# Designing an antibody Fv against a GrpB family protein

The target is a GrpB family protein from Alkalicoccobacillus gibsonii.

Target sequence: MGQAFNWENEPIFIEDANECWQVRAQAEKEHLVELLASYHLVDIEHIGSTAVPGLAAKPIIDLMAKVKDFNQIEPIINLLQKHNWIHVPTHEGEHEWRKYFIKIHKNKRMAHLHIVEGDSRKWDEHLFFRDALRSSPTLVSEYAALKKKLAEQYSHDRELYTKNKSAFIQSVIKQGNES

Starting heavy (HC) and light (LC) chains, each numbered sequentially: VH: QVQLPESGPRLVKPSETLSLTCSVSGESISNKNYIWTWIRQHPGKGLEWIGNIDHKERTYYSPSLKTRLTISIDTSKNQFYLRLNSATAADTAVYYCARYALGREDAADYIYGFDVWGQGTTVTVSS VL: DIVMTQSPLSLPVTPGEPASISCRSSQSLEDDDDDNFLDWYLQKPGQSPQLLIYLALFQFSGVPDRFSGSGSGTYFTLKISRVEAEDVGVYYCMQGIKSPQTFGQGTKVEIK

The two are predicted to dock like this:
Amino acid sequence: MGQAFNWENEPIFIEDANECWQVRAQAEKEHLVELLASYHLVDIEHIGSTAVPGLAAKPIIDLMAKVKDFNQIEPIINLLQKHNWIHVPTHEGEHEWRKYFIKIHKNKRMAHLHIVEGDSRKWDEHLFFRDALRSSPTLVSEYAALKKKLAEQYSHDRELYTKNKSAFIQSVIKQGNES
Amino acid sequence: QVQLPESGPRLVKPSETLSLTCSVSGESISNKNYIWTWIRQHPGKGLEWIGNIDHKERTYYSPSLKTRLTISIDTSKNQFYLRLNSATAADTAVYYCARYALGREDAADYIYGFDVWGQGTTVTVSS
Amino acid sequence: DIVMTQSPLSLPVTPGEPASISCRSSQSLEDDDDDNFLDWYLQKPGQSPQLLIYLALFQFSGVPDRFSGSGSGTYFTLKISRVEAEDVGVYYCMQGIKSPQTFGQGTKVEIK
């Protein structure tokens, strides 16, 4: 098949944990609560690896917001775009479970925003994984070590990196379903 | 300013080795935020990725060229190299070196893609 | 190998008018972090290629605001809101998700 592209020096490189991520995420979250107050915002949470203290991660804040439904989604998209959120539209059949936004500052990705509907399974899965890691220093250590190992081993193949990372995530979620 | 001039013979005889040098200035070739790449363009055609090398000297090659291709790096000279054995007329092209930026947080900016290219050097393979 | 298909291959333009170029990939260019590894490059006559847009959406430093990218998955678009005479050349999309990296065939933009 051929040599894989060298992804070791790509945007998913692993950094040591940075405690200011929590402060940045809280500030973005508070701003979004204010912006979306009149649009039936149900909840908003800091998710992903930057939401886990002590876990090395890409320096990009991931936020997930839950709204009642997408009936008012167009006004929300328009409002967010006035406040430095870039809407990333998707083609029909892809990622229909969310609306996705990226915030850039000084040509750097600072944050991602995922807006889901109130009964989204993705909301439950992301929060469960976050909370499992928050409550288990052992899982944090294992996940951090895994990410560093995969970044080195599969620096040239984003598909293999992603597949092996996802396997760990799913194993944690599966353990939770069995308890 | 980062510059990536290519150099080497402009005429290569069939069956001989095509050898090119990319001299990197304005940036360390050991910088982990970049991948050092060769790309070529046949006359009147589009761009073709050939292969690359990273700061750990790991190499990755286009499958169509892999059996003839060697890319190497010399950090003391801040250079990387292309060697393509058993050249044929089908290897006639403009050859570019380029760096692929990885958008690391500790880089000067948060950029992905081939952000710097050499000026290109035309290599003709003919008897 | 991922096949990248551009349309149109030739695009005559009138300065001041908008222009649009599409790029399709034979498989998704999206990773699990929702980044789409699709770049746009412009090769002006007699020059090396230059980066315009990376990760489908983001302008490279110094690129005029009239250039914008959109799309995800397997379909991507480069738009020029108002074409200028200096925008002539060949535009290439490129996927960076999988080795070997592959370019589209190019779209030649010229003043009509």
């Amino acid at each position: 098949m051929g040599q894989a592209f060298n992804w070791e020096n790509e945007p998913i490189f692993i950094e040591d944990a940075n405690e200011c991520w929590q402060v940045r995420a809280q500030a973005e979250k508070e701003h979004l609560v204010e912006l979306l107050a009149s649009y039936h915002l149900v909840d908003i949470e800091h998710i992903g690896s930057t939401a886990v203290p002590g876990l090395a991660a890409k320096p990009i804040i991931d936020l997930m917001a839950k709204v009642k439904d997408f009936n008012q989604i167009e006004p929300i998209i328009n409002l967010l775009q006035k406040h430095n959120w870039i809407h990333v539209p998707t083609h029909e059949g892809e990622h229909e479970w969310r609306k996705y936004f990226i915030k850039i500052h000084k040509n750097k990705r600072m944050a991602h925003l995922h807006i889901v509907e109130g009964d989204s399974r993705k909301w439950d899965e992301h929060l469960f994984f976050r909370d499992a890691l928050r409550s288990s220093p052992t899982l944090v250590s294992e996940y951090a070590a895994l990410k560093k190992k995969l970044a080195e081993q599969y620096s040239h193949d984003r598909e293999l990196y992603t597949k092996n990372k996802s396997a760990f995530i799913q194993s944690v979620i599966k353990q939770g379903n069995e308890s | 300013q980062v510059q990536l001039p290519e150099s080497g013979p402009r005429l290569v005889k069939p069956s001989e080795t095509l050898s090119l040098t990319c001299s990197v200035s304005g940036e360390s070739i050991s910088n982990k935020n970049y991948i050092w790449t060769w790309i070529r363009q046949h006359p009147g055609k589009g761009l073709e990725w050939i292969g690359n090398i990273d700061h750990k000297e790991r190499t990755y090659y286009s499958p169509s060229l892999k059996t003839r291709l060697t890319i190497s790096i010399d950090t003391s000279k801040n250079q990387f190299y292309l060697r393509l054995n058993s050249a044929t007329a089908a290897d006639t092209a403009v050859y570019y070196c380029a760096r692929y930026a990885l958008g690391r947080e500790d880089a000067a900016d948060y950029i992905y893609g081939f952000d710097v290219w050499g000026q290109g050097t035309t290599v003709t393979v003919s008897s | 190998d991922i096949v990248m298909t551009q349309s149109p291959l030739s695009l005559p333009v009138t300065p001041g008018e908008p222009a649009s170029i599409s790029c399709r990939s034979s498989q998704s260019l999206e990773d699990d972090d929702d980044d789409n590894f699709l770049d746009w490059y412009l090769q002006k006559p007699g020059q090396s290629p230059q980066l315009l847009i990376y990760l489908a959406l983001f302008q490279f430093s110094g690129v005029p605001d009239r250039f914008s990218g959109s799309g995800s998955g397997t379909y991507f678009t480069l738009k020029i809101s108002r074409v200028e005479a200096e925008d002539v050349g060949v535009y290439y999309c490129m996927q960076g998700i999988k080795s070997p990296q592959t370019f589209g065939q190019g779209t030649k933009v010229e003043i009509k």

All structures and outcomes here are computed predictions, and none has been checked by experiment.

## CDR-L2, CDR-H1 and the CDR3 loops

What happens with L to F at position 57 of the LC?

The design scores far below the baseline, which for now is the starting antibody. LC L57, in CDR-L2, rests against target V88, whereas the version with F cannot be placed reliably on the target. A rigid ring may not fit where the smaller leucine does, and L stays.

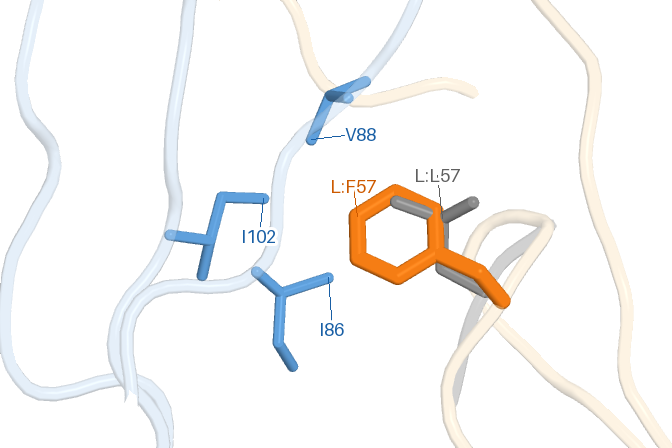
L to F at LC position 57, overlaid on the baseline pose, with the old side chain gray, the new one orange and target I86, V88 and I102 blue. In every panel, a dashed line is a polar contact in that particular model; a bond that most other predictions lack is treated as absent in the text.

How does I to Y at position 35 of the HC fare?

It also scores far below the baseline and is dropped. HC I35, in CDR-H1, has no persistent contact with the target, and the replacement yields no dependable model of the complex. The contacts do not explain the loss.

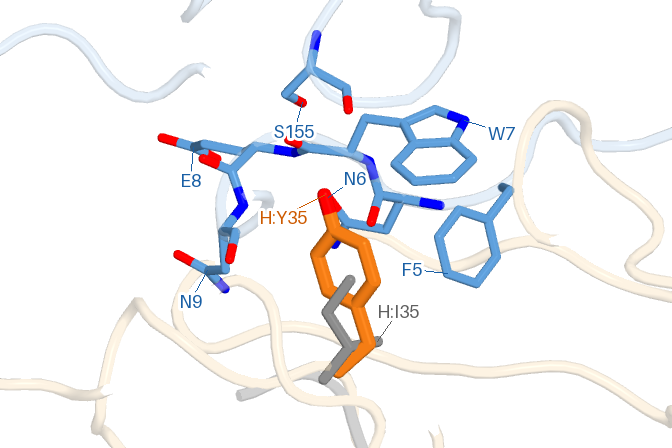
I to Y at HC position 35, overlaid on the baseline pose near target F5, W7 and S155.

What does E to M at position 105 of the HC do?

The result scores far below the baseline, so E remains. HC E105, in CDR-H3, lies against target P59, and with M the binding arrangement becomes uncertain. Methionine could in principle pack against proline too, which suggests that the glutamate's charged end matters.

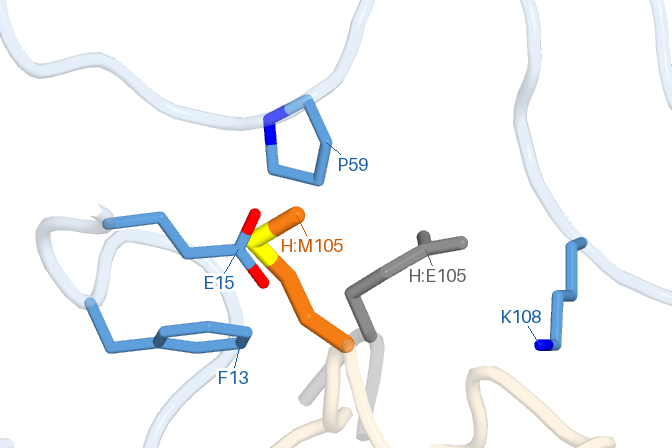
E to M at HC position 105, overlaid on the baseline pose near target P59 and K108.

What about Q to W at position 101 of the LC?

This design scores far below the baseline and is set aside. LC Q101, in CDR-L3, makes no lasting target contact, and no convincing complex emerges with W. The bulky ring might disturb neighboring loops, but the contacts offer no explanation.

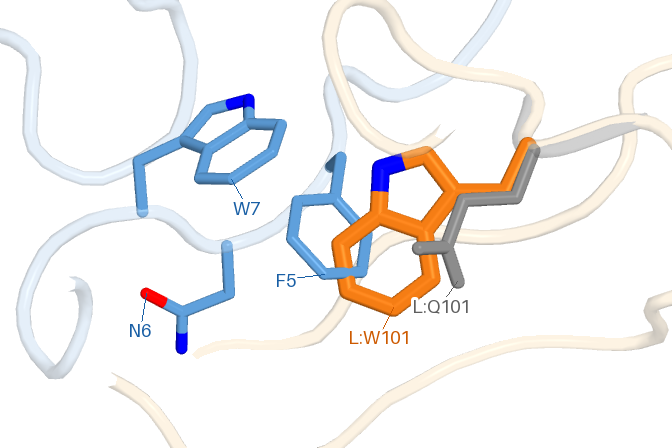
Q to W at LC position 101, overlaid on the baseline pose near target F5, N6 and W7.

How does E to H at position 105 of the HC compare?

Like methionine, histidine scores far below the baseline and is discarded. Where HC E105 meets target P59, H has no reliably modelled position. Histidine is polar but lacks a negative charge, so polarity alone seems insufficient here.

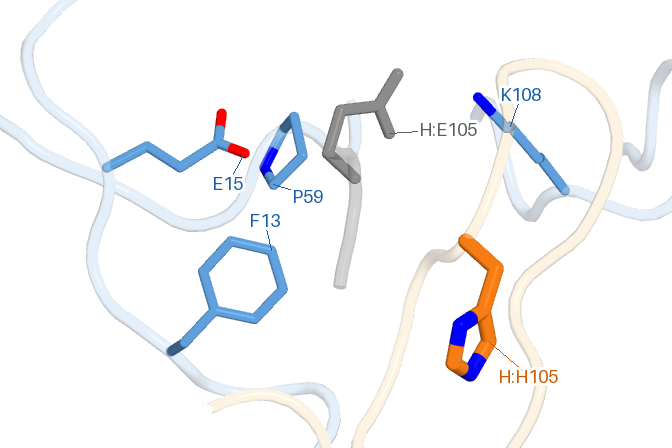
E to H at HC position 105, overlaid on the baseline pose near target P59 and K108.

## The acidic stretch of CDR-L1

What follows from D to E at position 33 of the LC?

The design scores far above the baseline and takes its place. LC D33 forms salt bridges with target K58 and K165, and E keeps these while adding R158. Its extra methylene probably carries the same charge farther into this basic patch.

The antibody also shifts on the target. HC R58 gains a hydrogen bond to the backbone of target Q153 and HC L102 settles against target S155, so the benefit may extend beyond the new salt bridge.

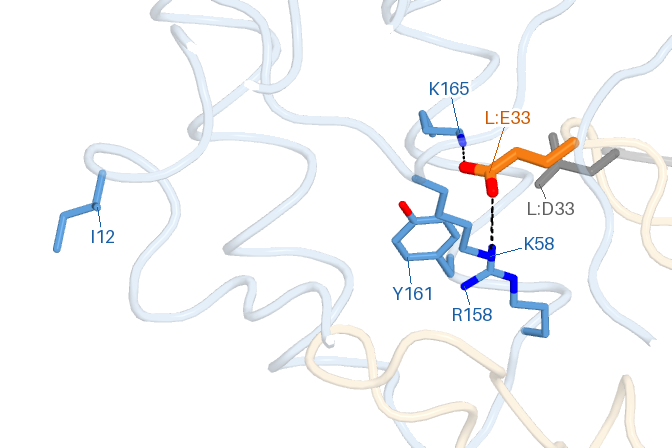
D to E at LC position 33, with target K58, R158 and K165.

What is the effect of D to Q at position 34 of the LC?

It scores below the new baseline, and D stays. LC D34 sits close to the like-charged target D62, but also forms a salt bridge with target R98 and leans on Y100. Neutral Q removes the repulsion and contacts target Y100 and H114, at the cost of the salt bridge. That charge pair appears to be worth more than the relief.

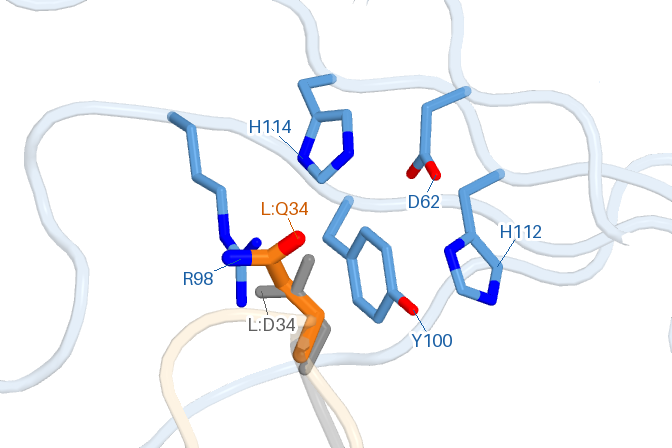
D to Q at LC position 34, with target D62, R98, Y100 and H114.

## CDR-H3 and CDR-L3

Where does A to S at position 107 of the HC lead?

The design scores about level with the baseline and is not carried forward. HC A107 has no regular target contact, and S only grazes target E10, K58 and P59. Nearby, HC E105 gains a backbone hydrogen bond with target K58 and a salt bridge with R158, while HC A108 meets target P59. These added contacts bring no clear advantage.

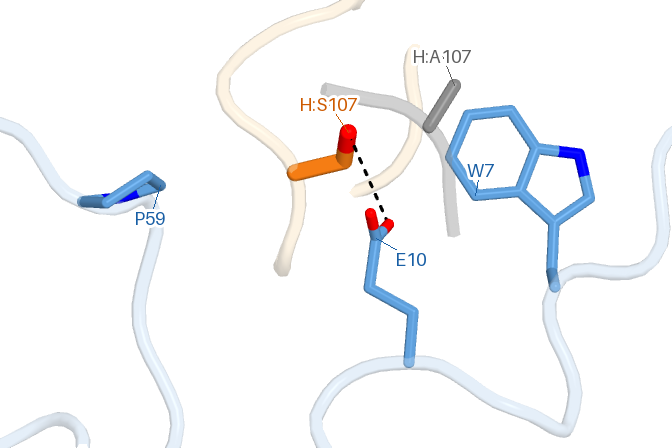
A to S at HC position 107 near target W7, E10 and P59, with the baseline overlaid on the new pose.

What happens with I to F at position 97 of the LC?

This one scores above the baseline and succeeds it, with LC F97 joining LC E33. Both I and F lie against target R158 and E159 and form backbone hydrogen bonds with them. The broader ring plausibly covers the nonpolar stems of those side chains better.

Other gains may contribute: HC E105 forms a salt bridge with target R158 and a hydrogen bond to Y161, and the backbone of LC S99 hydrogen-bonds to target D157.

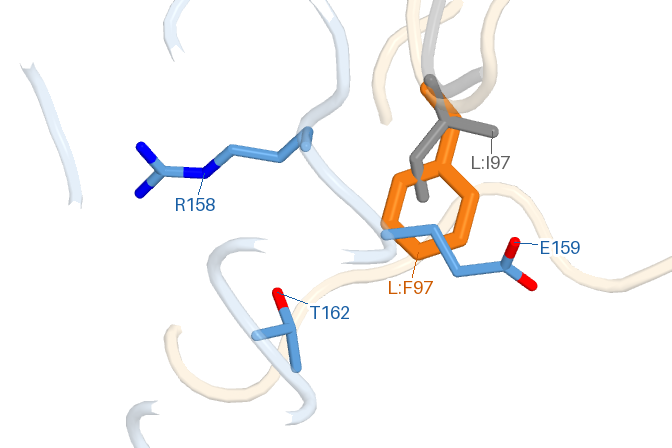
I to F at LC position 97, with target R158, E159 and T162.

## Along CDR-L2

How does Q to R at position 59 of the LC fare?

It scores about the same as the baseline, which keeps Q. Either residue hydrogen-bonds to target N107 through its own backbone, which may be why the side chain matters little. The bond from HC E105 to target Y161 disappears without an evident cost.

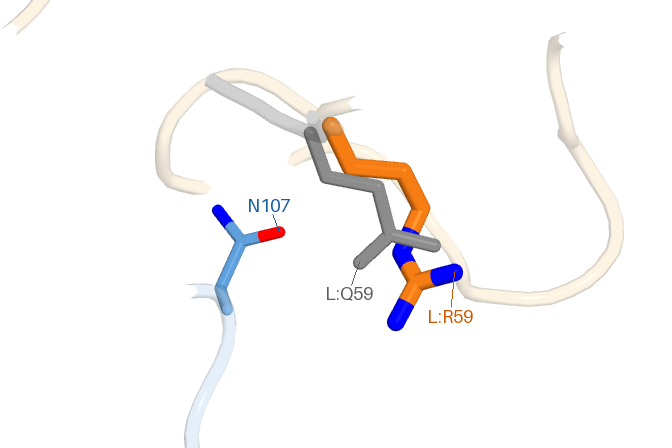
Q to R at LC position 59, with target N107.

What does L to F at position 57 of the LC do on the current baseline?

Again the design scores far below the baseline and is rejected. LC L57 now only brushes target I102, yet with F the antibody moves, and the ring lies against target E159 and K163 instead. HC E105 loses its links to target R158 and Y161, and HC R58 loses its bond to target Q153. The ring seems hard to accommodate in the baseline arrangement.

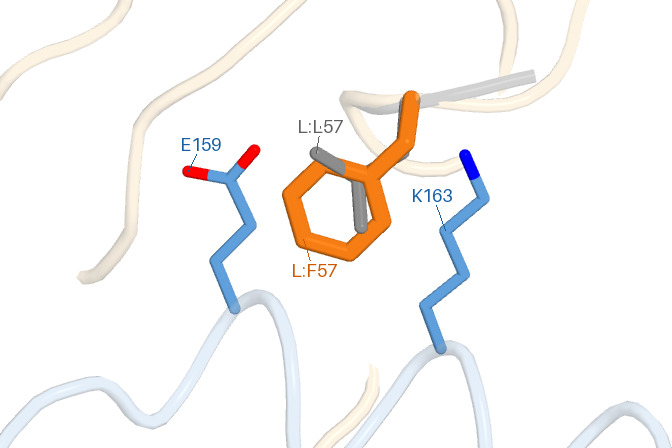
L to F at LC position 57 near target E159 and K163, with the baseline overlaid on the new pose.

What about F to N at position 58 of the LC?

The replacement scores far below the baseline, so F is retained. LC F58 nestles against target I104 and R109, while N leaves the complex without a trustworthy model. A small polar amide probably cannot stand in for a ring that covers an isoleucine and the long side chain of an arginine.

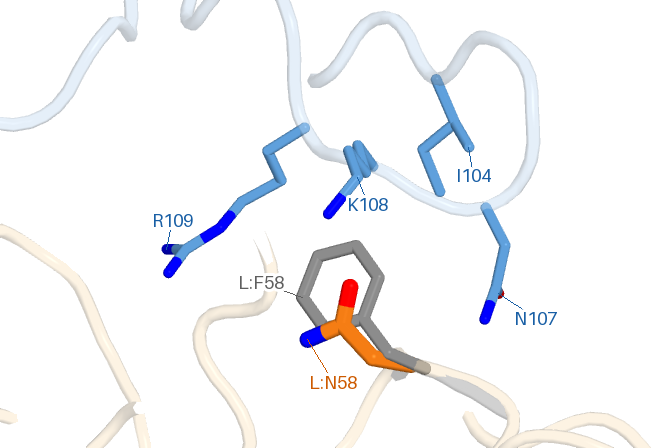
F to N at LC position 58, overlaid on the baseline pose near target I104 and R109.

## The HC loops and CDR-L3

What comes of D to N at position 106 of the HC?

The design scores on a par with the baseline, and D remains. HC D106, in CDR-H3, hardly reaches target A57, whereas N sits against A56 and A57 and hydrogen-bonds to the A57 backbone. Hydrogen bonds from HC R58 to target Q153 and from LC S72 to target P89 are lost, perhaps cancelling the local gain.

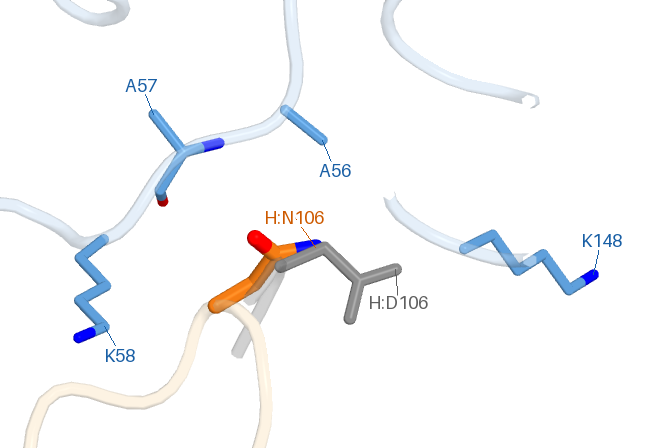
D to N at HC position 106, with target A56, A57 and K58.

How does R to L at position 58 of the HC compare?

It scores roughly even with the baseline and is not adopted. HC R58, in CDR-H2, hydrogen-bonds to the backbone of target E152 and Q153. Leucine cannot make those bonds and rests on target H156 instead, apparently a fair exchange.

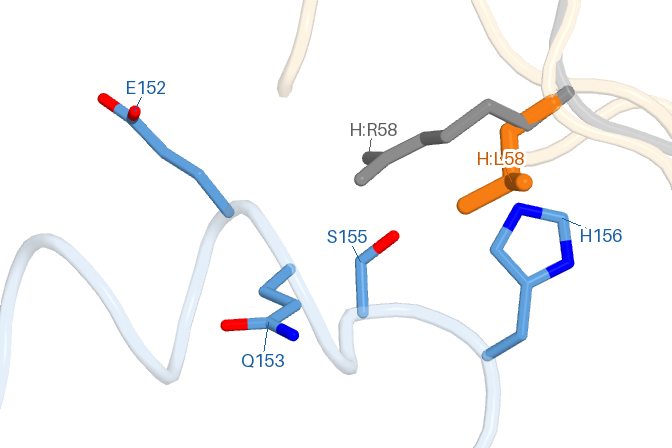
R to L at HC position 58, with target E152, Q153 and H156.

What is the effect of E to L at position 105 of the HC?

With L the design scores far below the baseline, so E stays. In this baseline, HC E105 has a backbone hydrogen bond with target K58, a salt bridge with R158 and a hydrogen bond to Y161. Leucine ends up against target I173 as the antibody repositions, and contacts with target Q153, H156 and P89 also go. Together with M and H, this points to a need for the carboxylate.

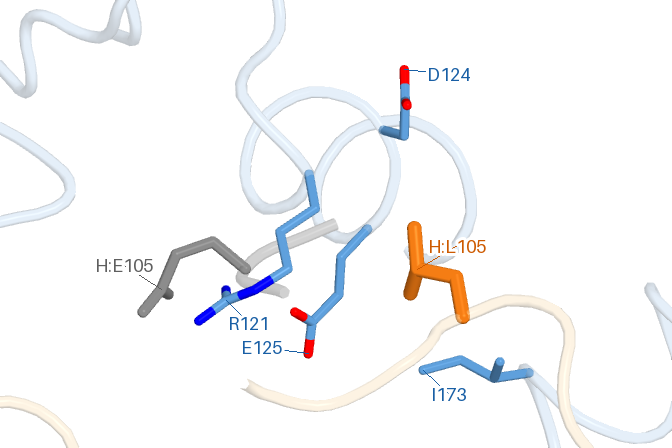
E to L at HC position 105 near target R121, E125 and I173, with the baseline overlaid on the new pose.

What happens with F to A at position 97 of the LC?

Alanine scores far below the baseline, and F is kept. The backbone hydrogen bonds with target R158 and E159 survive, but the packing against them vanishes, as does that of LC S99 against target D157. With F ahead of I and A well behind F, side-chain coverage seems to be what counts.

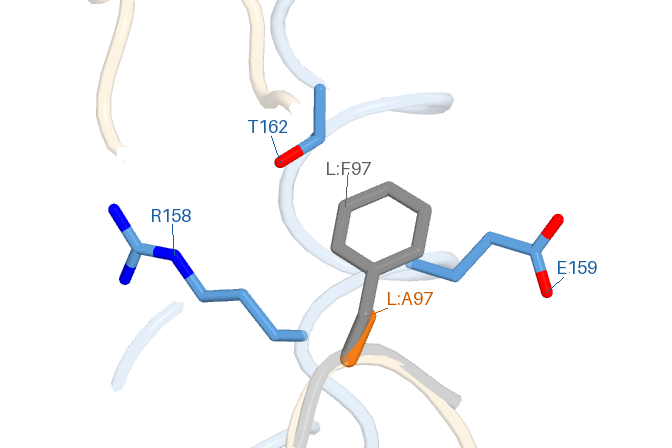
F to A at LC position 97, with target R158, E159 and T162.

## The whole interface

Which design is best overall?

It combines D to E at position 33 and I to F at position 97, both in the LC. It scores far above the starting antibody, and its interface is predicted with confidence.

Its sequence: VH: QVQLPESGPRLVKPSETLSLTCSVSGESISNKNYIWTWIRQHPGKGLEWIGNIDHKERTYYSPSLKTRLTISIDTSKNQFYLRLNSATAADTAVYYCARYALGREDAADYIYGFDVWGQGTTVTVSS VL: DIVMTQSPLSLPVTPGEPASISCRSSQSLEDDEDDNFLDWYLQKPGQSPQLLIYLALFQFSGVPDRFSGSGSGTYFTLKISRVEAEDVGVYYCMQGFKSPQTFGQGTKVEIK

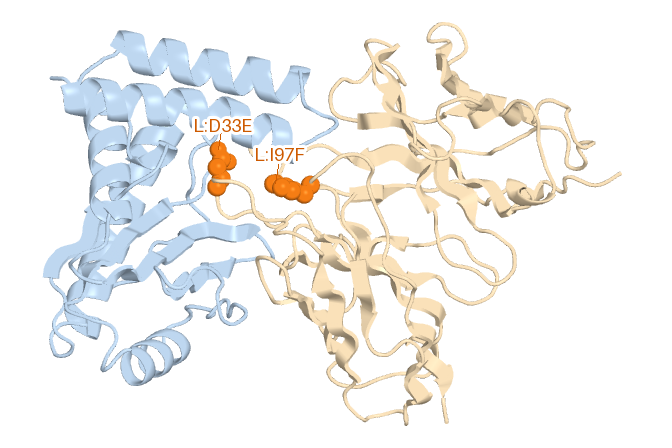
The final complex, with the target pale blue, the antibody pale orange and the side chains that differ from the start as orange spheres.

What does this target want from a binder?

The predictions favor acidic side chains facing its basic residues. LC E33 reaches target K58, R158 and K165, LC D34 pairs with target R98, and HC E105 engages target R158 and Y161. Reach appears to matter alongside charge, since E is much preferred to D at LC position 33.

They also favor aromatic cover, from LC F97 over target R158 and E159 and from LC F58 over target I104 and R109. The other CDR-L1 acids and the grip of HC N52, D54 and Y60 on target H156 support the modelled interface, though no replacement tests them.

HC positions 58, 106 and 107 and LC position 59 tolerate the replacements tried, without benefit. For predicted binding, the changes to avoid are removing the charge of HC E105 or LC D34, putting small residues in place of LC F58 or F97, and introducing large rings at LC positions 57 and 101 or HC position 35, even where the existing residue makes little contact with the target.